# Reading a Nanobody Interface on a HIT Family Protein

The starting design is a nanobody that takes up no reliably predicted position on its target, a HIT family protein from Flavobacteriales. All structures here are computed, and each verdict rests on a predicted interface score, not a measured affinity.

Target: MSSVFTKIINRVLPAYIVAEDNEHIAFLDINPIAYGHLLVVPKLEVDYIFDIEDPQYIKLFSFAKKVSLAMKKAISCQRISISVIGTEVPHAHIHLIPTNSISDVNFEKEKLSLTHDNMVEITEKIKKFI

Starting nanobody: QVQLQESGGGLVQAGGSLRLSCAASGYTSSIIFMGWYRQAPGKEREFVAAIMGDHGTWYADSVKGRFTISRDNAKNTVYLQMNSLKPEDTAVYYCAALTIRRRRGTLYWGQGTQVTVSS

Modelled complex:
Amino acid sequence: MSSVFTKIINRVLPAYIVAEDNEHIAFLDINPIAYGHLLVVPKLEVDYIFDIEDPQYIKLFSFAKKVSLAMKKAISCQRISISVIGTEVPHAHIHLIPTNSISDVNFEKEKLSLTHDNMVEITEKIKKFI
Amino acid sequence: QVQLQESGGGLVQAGGSLRLSCAASGYTSSIIFMGWYRQAPGKEREFVAAIMGDHGTWYADSVKGRFTISRDNAKNTVYLQMNSLKPEDTAVYYCAALTIRRRRGTLYWGQGTQVTVSS
């Protein structure tokens, strides 16, 4: 049984994809805690991120850095925060969150309600700088 | 378990319209996504359109501007309005629903409804 992220990778489910290479994919979180919040996901389906061996582990974070640089150019924010949690989906993923204050990284707060048009717009902005 | 029932298929001339319906029953409270896929004879099943919660709709490039997906929240039913139909749209159309249980997704399929577009 594959994860929701594996279904996105295989195009069974749609997503707002901003970047992809042979081993990784990045797409917007559909329940974002901040404008432009997105997920960086290895195509390898492993639940716990620290079970990923080198060099795949290092490559995952290198890909996340590449995406974060594009996000910083595309979105007005003080910085991009990085979080690895993994309690919701049993497929390793890195949260990249445009951040201006600590409260922007509070995963218990009410999620943003962005329209499809908002999400497409964010996607295209970030893709411009990948 | 989730059961999906499609309806609304049929034969239509090119340029015409059809509206498909998909009603979900069973354990519907766990559904986070409903969508339409299609399969032409001898081809792989392909994505057509989907709707998910509060975040909107997705469309395959081949149907953008011609097809519209919508939802009746009270009835756990999604609709696919298909306009400007082309012979290339001929396929069996399947409804799909994604549920989340124990942090895993399960994709349920309907039986399919035939859409035939004649020239």

Residues are numbered sequentially along each chain, not by an antibody scheme. Every mutation is made in the nanobody, whose binding loops are CDR1, CDR2 and CDR3. Each mutant is built on, and compared with, the best design so far.

## Aspartate in place of Leu107

Problem: Leu107 lies in CDR3, with no partners we can assign. What happens when it becomes aspartate?

Solution: The mutant is inferior by the score, so leucine stays. Its placement remains uncertain, leaving no contacts to explain the result.

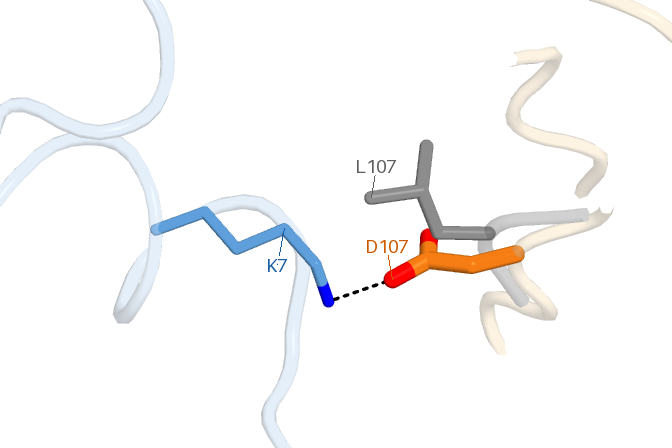
Aspartate (orange) in place of Leu107 (gray) near target Lys7 (blue), with the old binder laid onto the new pose. In every panel, a dashed line is a polar contact in that particular model; the text goes by what most predictions agree on, which may be fewer bonds.

## Asparagine in place of Leu98

Problem: Leu98 of CDR3 also has no assignable partners. How does asparagine, similar in size but polar, compare?

Solution: Predicted affinity decreases, and the mutation is dropped. Lost hydrophobic surface may matter, but there is still no dependable pose to show it.

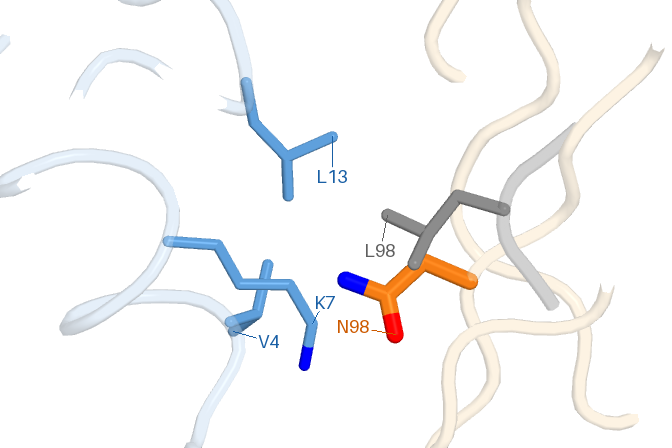
Asparagine in place of Leu98, with target Val4, Lys7 and Leu13.

## Leucine in place of His55

Problem: In CDR2, the contacts of His55 are likewise unknown. What does a nonpolar leucine do here?

Solution: The score is essentially unchanged, and histidine stays. The mutant does settle into a pose, with Leu55 against target Ile30 and a backbone-to-backbone hydrogen bond to target His116.

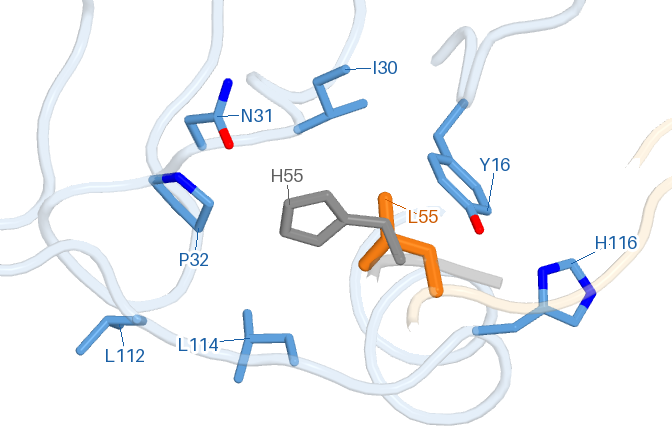
Leucine in place of His55, with target Ile30, Leu114 and His116.

## Phenylalanine in place of Trp58

Problem: Trp58 in CDR2 has no defined partners either. What follows from the smaller ring of phenylalanine?

Solution: The modelled interface improves greatly, and Phe58 is carried forward. It rests on target Pro14, Ala15, Tyr16 and Ile30. This largely nonpolar patch probably accommodates a single ring more easily than tryptophan's fused pair.

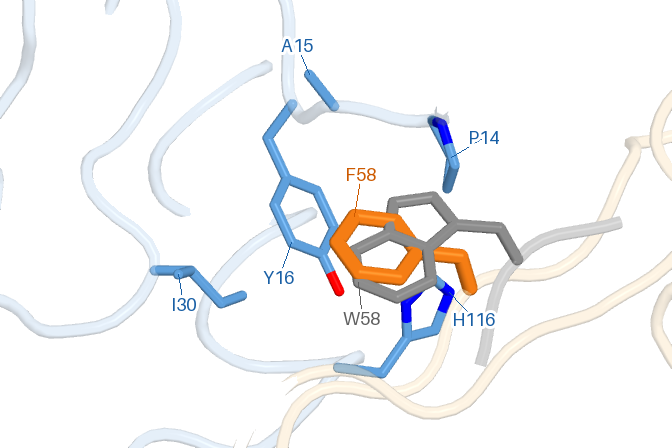
Phenylalanine in place of Trp58, with target Pro14, Ala15, Tyr16 and Ile30.

## Tryptophan in place of Arg103

Problem: Arg103 in CDR3 forms a salt bridge with target Asp47, hydrogen-bonds to the target backbone at Gly86 and Thr87, and leans on neighbouring Glu88 and Pro90. How does tryptophan fare?

Solution: It makes a poorer predicted binder, so arginine remains. Tryptophan keeps only the packing on Glu88 and Pro90. Elsewhere, binder Leu98 reaches target Leu13 and binder Arg104 bonds to the backbone of target Met1, apparently too little to repay the lost polar interactions.

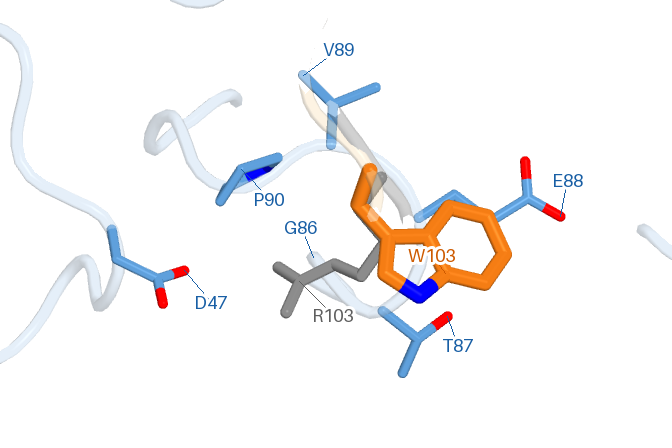
Tryptophan in place of Arg103, with target Asp47 and Gly86 through Pro90.

## Methionine, aspartate and leucine in place of Tyr59, Leu98 and Gly105

Problem: Tyr59 in CDR2 grazes target His116. In CDR3, Leu98 lies against target Val4 and Lys7, and the Gly105 backbone hydrogen-bonds to that lysine. What if they become methionine, aspartate and leucine, respectively?

Solution: Predicted affinity decreases sharply, and none is kept. The nanobody loses its defined pose. A charge beside Val4 or crowding at position 105 could be responsible, but the three effects cannot be separated.

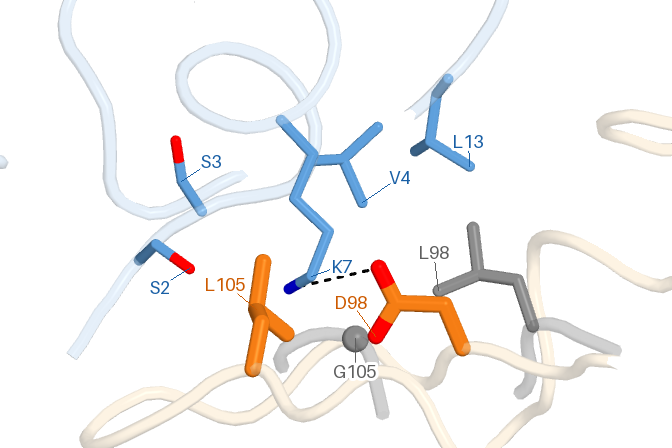
Leucine in place of Gly105 and aspartate in place of Leu98, with target Val4, Lys7 and Leu13.

## Tryptophan in place of Met52

Problem: Met52 in CDR2 touches target Ile30. What comes of exchanging its flexible chain for tryptophan?

Solution: This mutant is far superior by the score and becomes the best design so far. Trp52 spans target Val4, Ile8, Leu13, Pro14 and Ile30, so its broad ring probably buries more hydrophobic surface. Binder Arg104 also gains a hydrogen bond to the backbone of target Met1, and binder Lys64 a salt bridge with target Asp117.

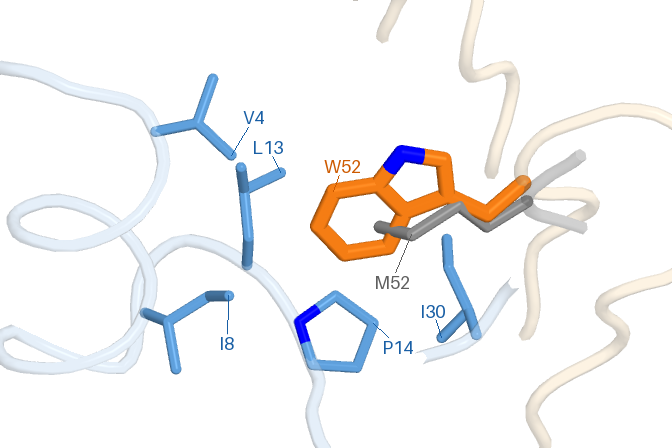
Tryptophan in place of Met52, with target Val4, Ile8, Leu13, Pro14 and Ile30.

## Leucine in place of Gly56

Problem: Gly56 in CDR2 makes no consistent contact with the target. What does adding a leucine side chain do?

Solution: Predicted affinity increases, and Leu56 is kept. It covers target Ile30, a nonpolar contact that plausibly explains the gain. Nearby, binder His55 trades a hydrogen bond with target Ser113 for one with the backbone of target Leu114, while binder Trp52 stops packing against target Ile8 and Pro14.

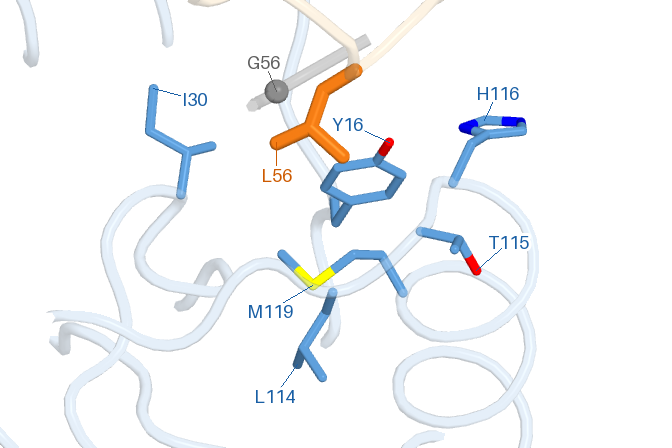
Leucine in place of Gly56, with target Tyr16, Ile30, Leu114 and His116.

## Methionine in place of Ala50

Problem: Ala50 in CDR2 only brushes target Pro14. How does the longer methionine compare?

Solution: The modelled interface deteriorates badly, so alanine stays. Met50 reaches target Leu13 and Pro14, but binder Phe33 loses that proline, Trp52 loses that leucine, and His55 loses its bond to target Leu114. The added bulk seems to displace its neighbours.

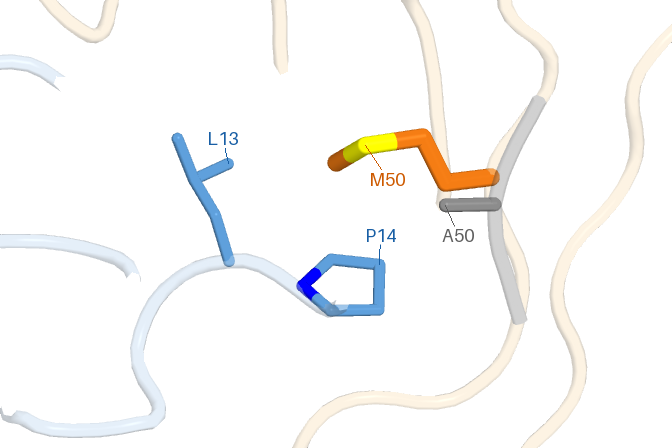
Methionine in place of Ala50, with target Leu13 and Pro14.

## Tryptophan in place of Arg103, alongside Trp52 and Leu56

Problem: Arg103 still pairs with target Asp47, bonds to the target backbone at Gly86 and Thr87, and touches Thr87, Glu88 and Pro90. With CDR2 altered, what does tryptophan do now?

Solution: The mutant is again inferior by the score and is set aside. Trp103 touches only target Glu88, suggesting that this acidic site favors arginine's charge and hydrogen-bond donors.

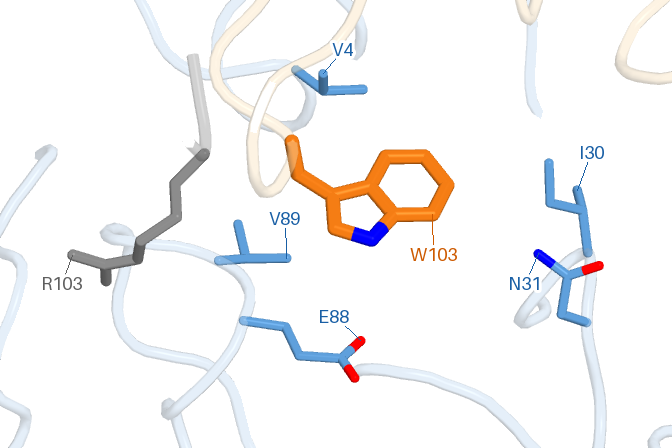
Tryptophan in place of Arg103, with target Val4, Ile30, Glu88 and Val89, and the old binder laid onto the new pose.

## Tyrosine in place of Phe33

Problem: Phe33 in CDR1 sits against target Leu13 and Pro14. What is the effect of tyrosine's added hydroxyl?

Solution: Predicted affinity holds about level, and the mutant is not adopted. Tyr33 meets the same residues, with no evident target partner for its hydroxyl. Binder Arg104 stops packing against target Met1.

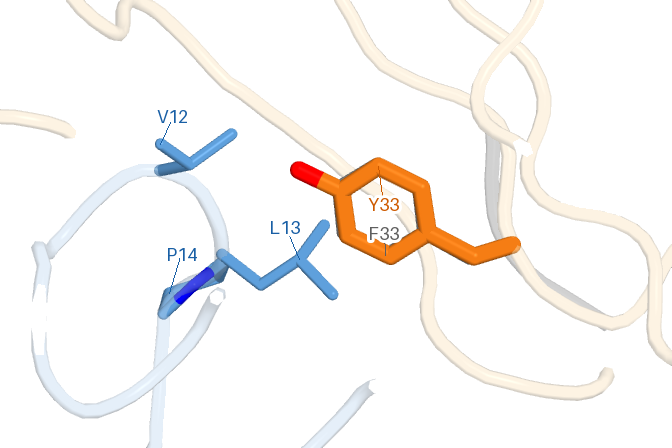
Tyrosine in place of Phe33, with target Val12, Leu13 and Pro14.

## Phenylalanine in place of Leu56

Problem: Leu56 rests on target Ile30. How does the larger phenylalanine fare?

Solution: The two are comparable by the score, so leucine remains. Phe56 reaches target Tyr16, Ile30, Leu114, Thr115 and Met119, while binder Arg104 loses its packing against target Met1. The contacts do not explain why this wider reach earns nothing.

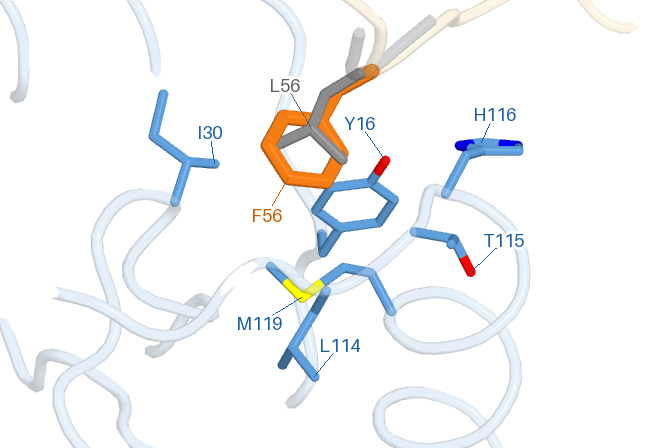
Phenylalanine in place of Leu56, with target Tyr16, Ile30, Leu114, Thr115 and Met119.

## Leucine in place of Phe33

Problem: Phe33 presents an aromatic ring to target Leu13 and Pro14. What happens with aliphatic leucine?

Solution: The mutant is about as good a predicted binder and is not kept. Leu33 holds both partners, so nonpolar contact seems to suffice. Binder Leu98 gains target Leu13, and binder Arg104 no longer lies against target Met1.

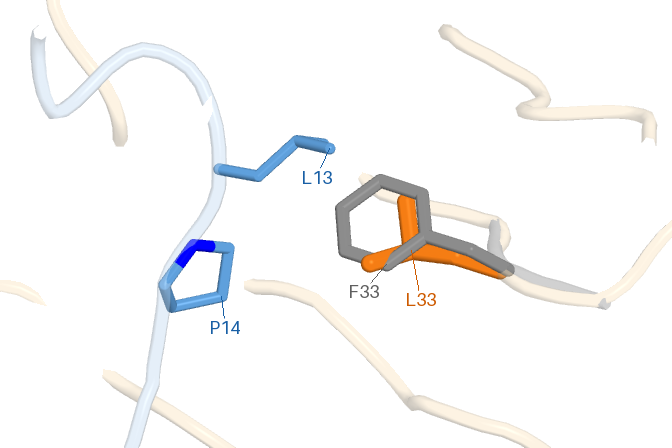
Leucine in place of Phe33, with target Leu13 and Pro14.

## Phenylalanine in place of Leu107

Problem: Leu107 now skims target Lys7, Val12 and Leu13. What does phenylalanine change?

Solution: The modelled interface deteriorates, and leucine stays. Phe107 packs against all three and binder Leu98 gains target Leu13, but binder Gly105 loses its hydrogen bond to Lys7, and binder Arg104 its packing against target Met1. The ring may shift CDR3 unfavorably.

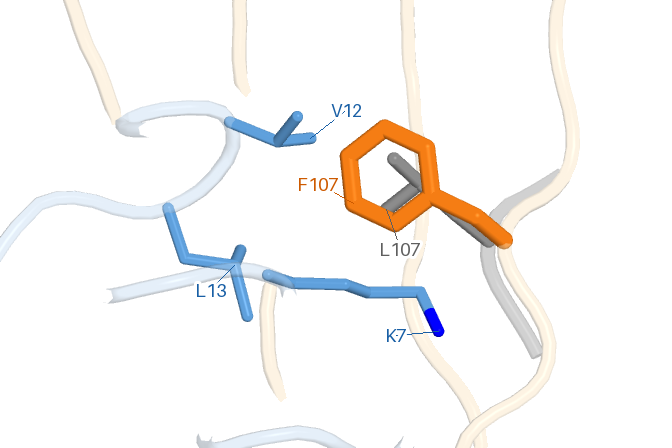
Phenylalanine in place of Leu107, with target Lys7, Val12 and Leu13.

## Tyrosine, proline and serine in place of Phe33, Thr57 and Gly105

Problem: Phe33 contacts target Leu13 and Pro14, while the backbones of Thr57 (CDR2) and Gly105 hydrogen-bond to target His116 and Lys7, respectively. What if the three become tyrosine, proline and serine?

Solution: Predicted affinity increases, and all three are kept. Tyr33 retains both partners. Pro57 preserves the bond to His116 and also packs against it. Ser105 bonds to Lys7, touches target Val4 and bonds to its backbone. Binder Leu56, Leu98 and Ile100 gain target His116, Leu13 and Val4, respectively, while binder Arg104 stops packing against target Met1.

Tyrosine alone is neutral, so proline's rigidity or serine's hydroxyl may contribute, but neither is tested separately.

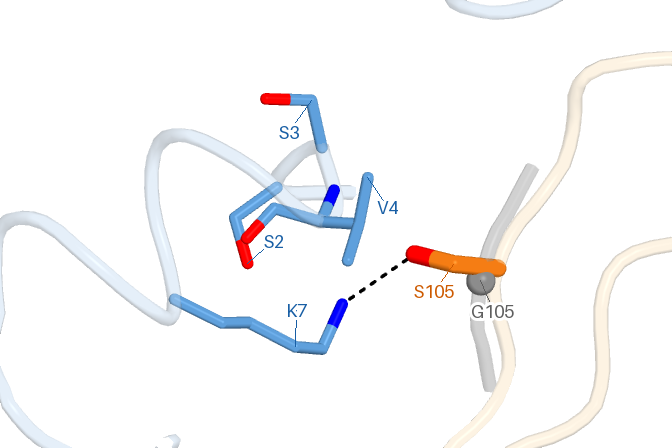
Serine in place of Gly105, with target Ser2, Ser3, Val4 and Lys7.

## What this target wants from a binder

The best design overall carries Tyr33, Trp52, Leu56, Pro57, Phe58 and Ser105. It is a far better predicted binder than the start, with a confidently modelled interface.

Final nanobody: QVQLQESGGGLVQAGGSLRLSCAASGYTSSIIYMGWYRQAPGKEREFVAAIWGDHLPFYADSVKGRFTISRDNAKNTVYLQMNSLKPEDTAVYYCAALTIRRRRSTLYWGQGTQVTVSS

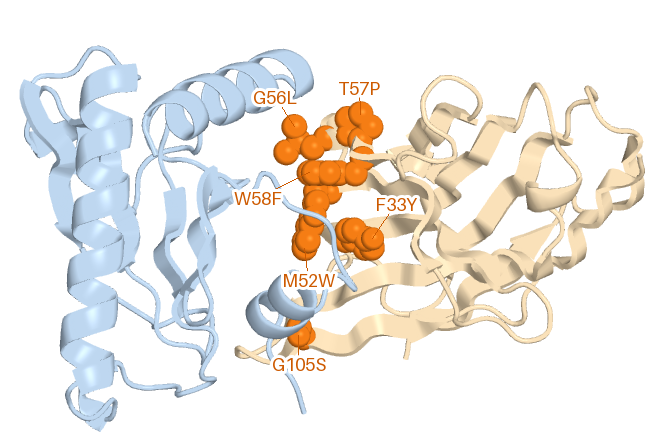
The final complex, with the target pale blue, the binder pale orange and side chains that differ from the start as orange spheres.

The predictions favor hydrophobic cover over the target's Leu13 to Tyr16 stretch and Ile30. The binder supplies it with tryptophan at 52, phenylalanine at 58, leucine or phenylalanine at 56, and phenylalanine, tyrosine or leucine at 33. Its framework adds Phe47 against target Pro14 and a hydrogen bond from Tyr37 to the backbone of target Val12.

Around this core, they favor binder Arg103 beside target Asp47 and the backbone of Gly86 and Thr87. Binder His55 and Pro57 hydrogen-bond to target Leu114 and His116, while nonpolar Leu98 and Ile100 and small, polar Ser105 meet the target helix bearing Val4 and Lys7.

They disfavor tryptophan at binder positions 58 and 103, asparagine at 98, aspartate at 107, and bulk that costs neighbours their contacts, as with methionine at 50 or phenylalanine at 107.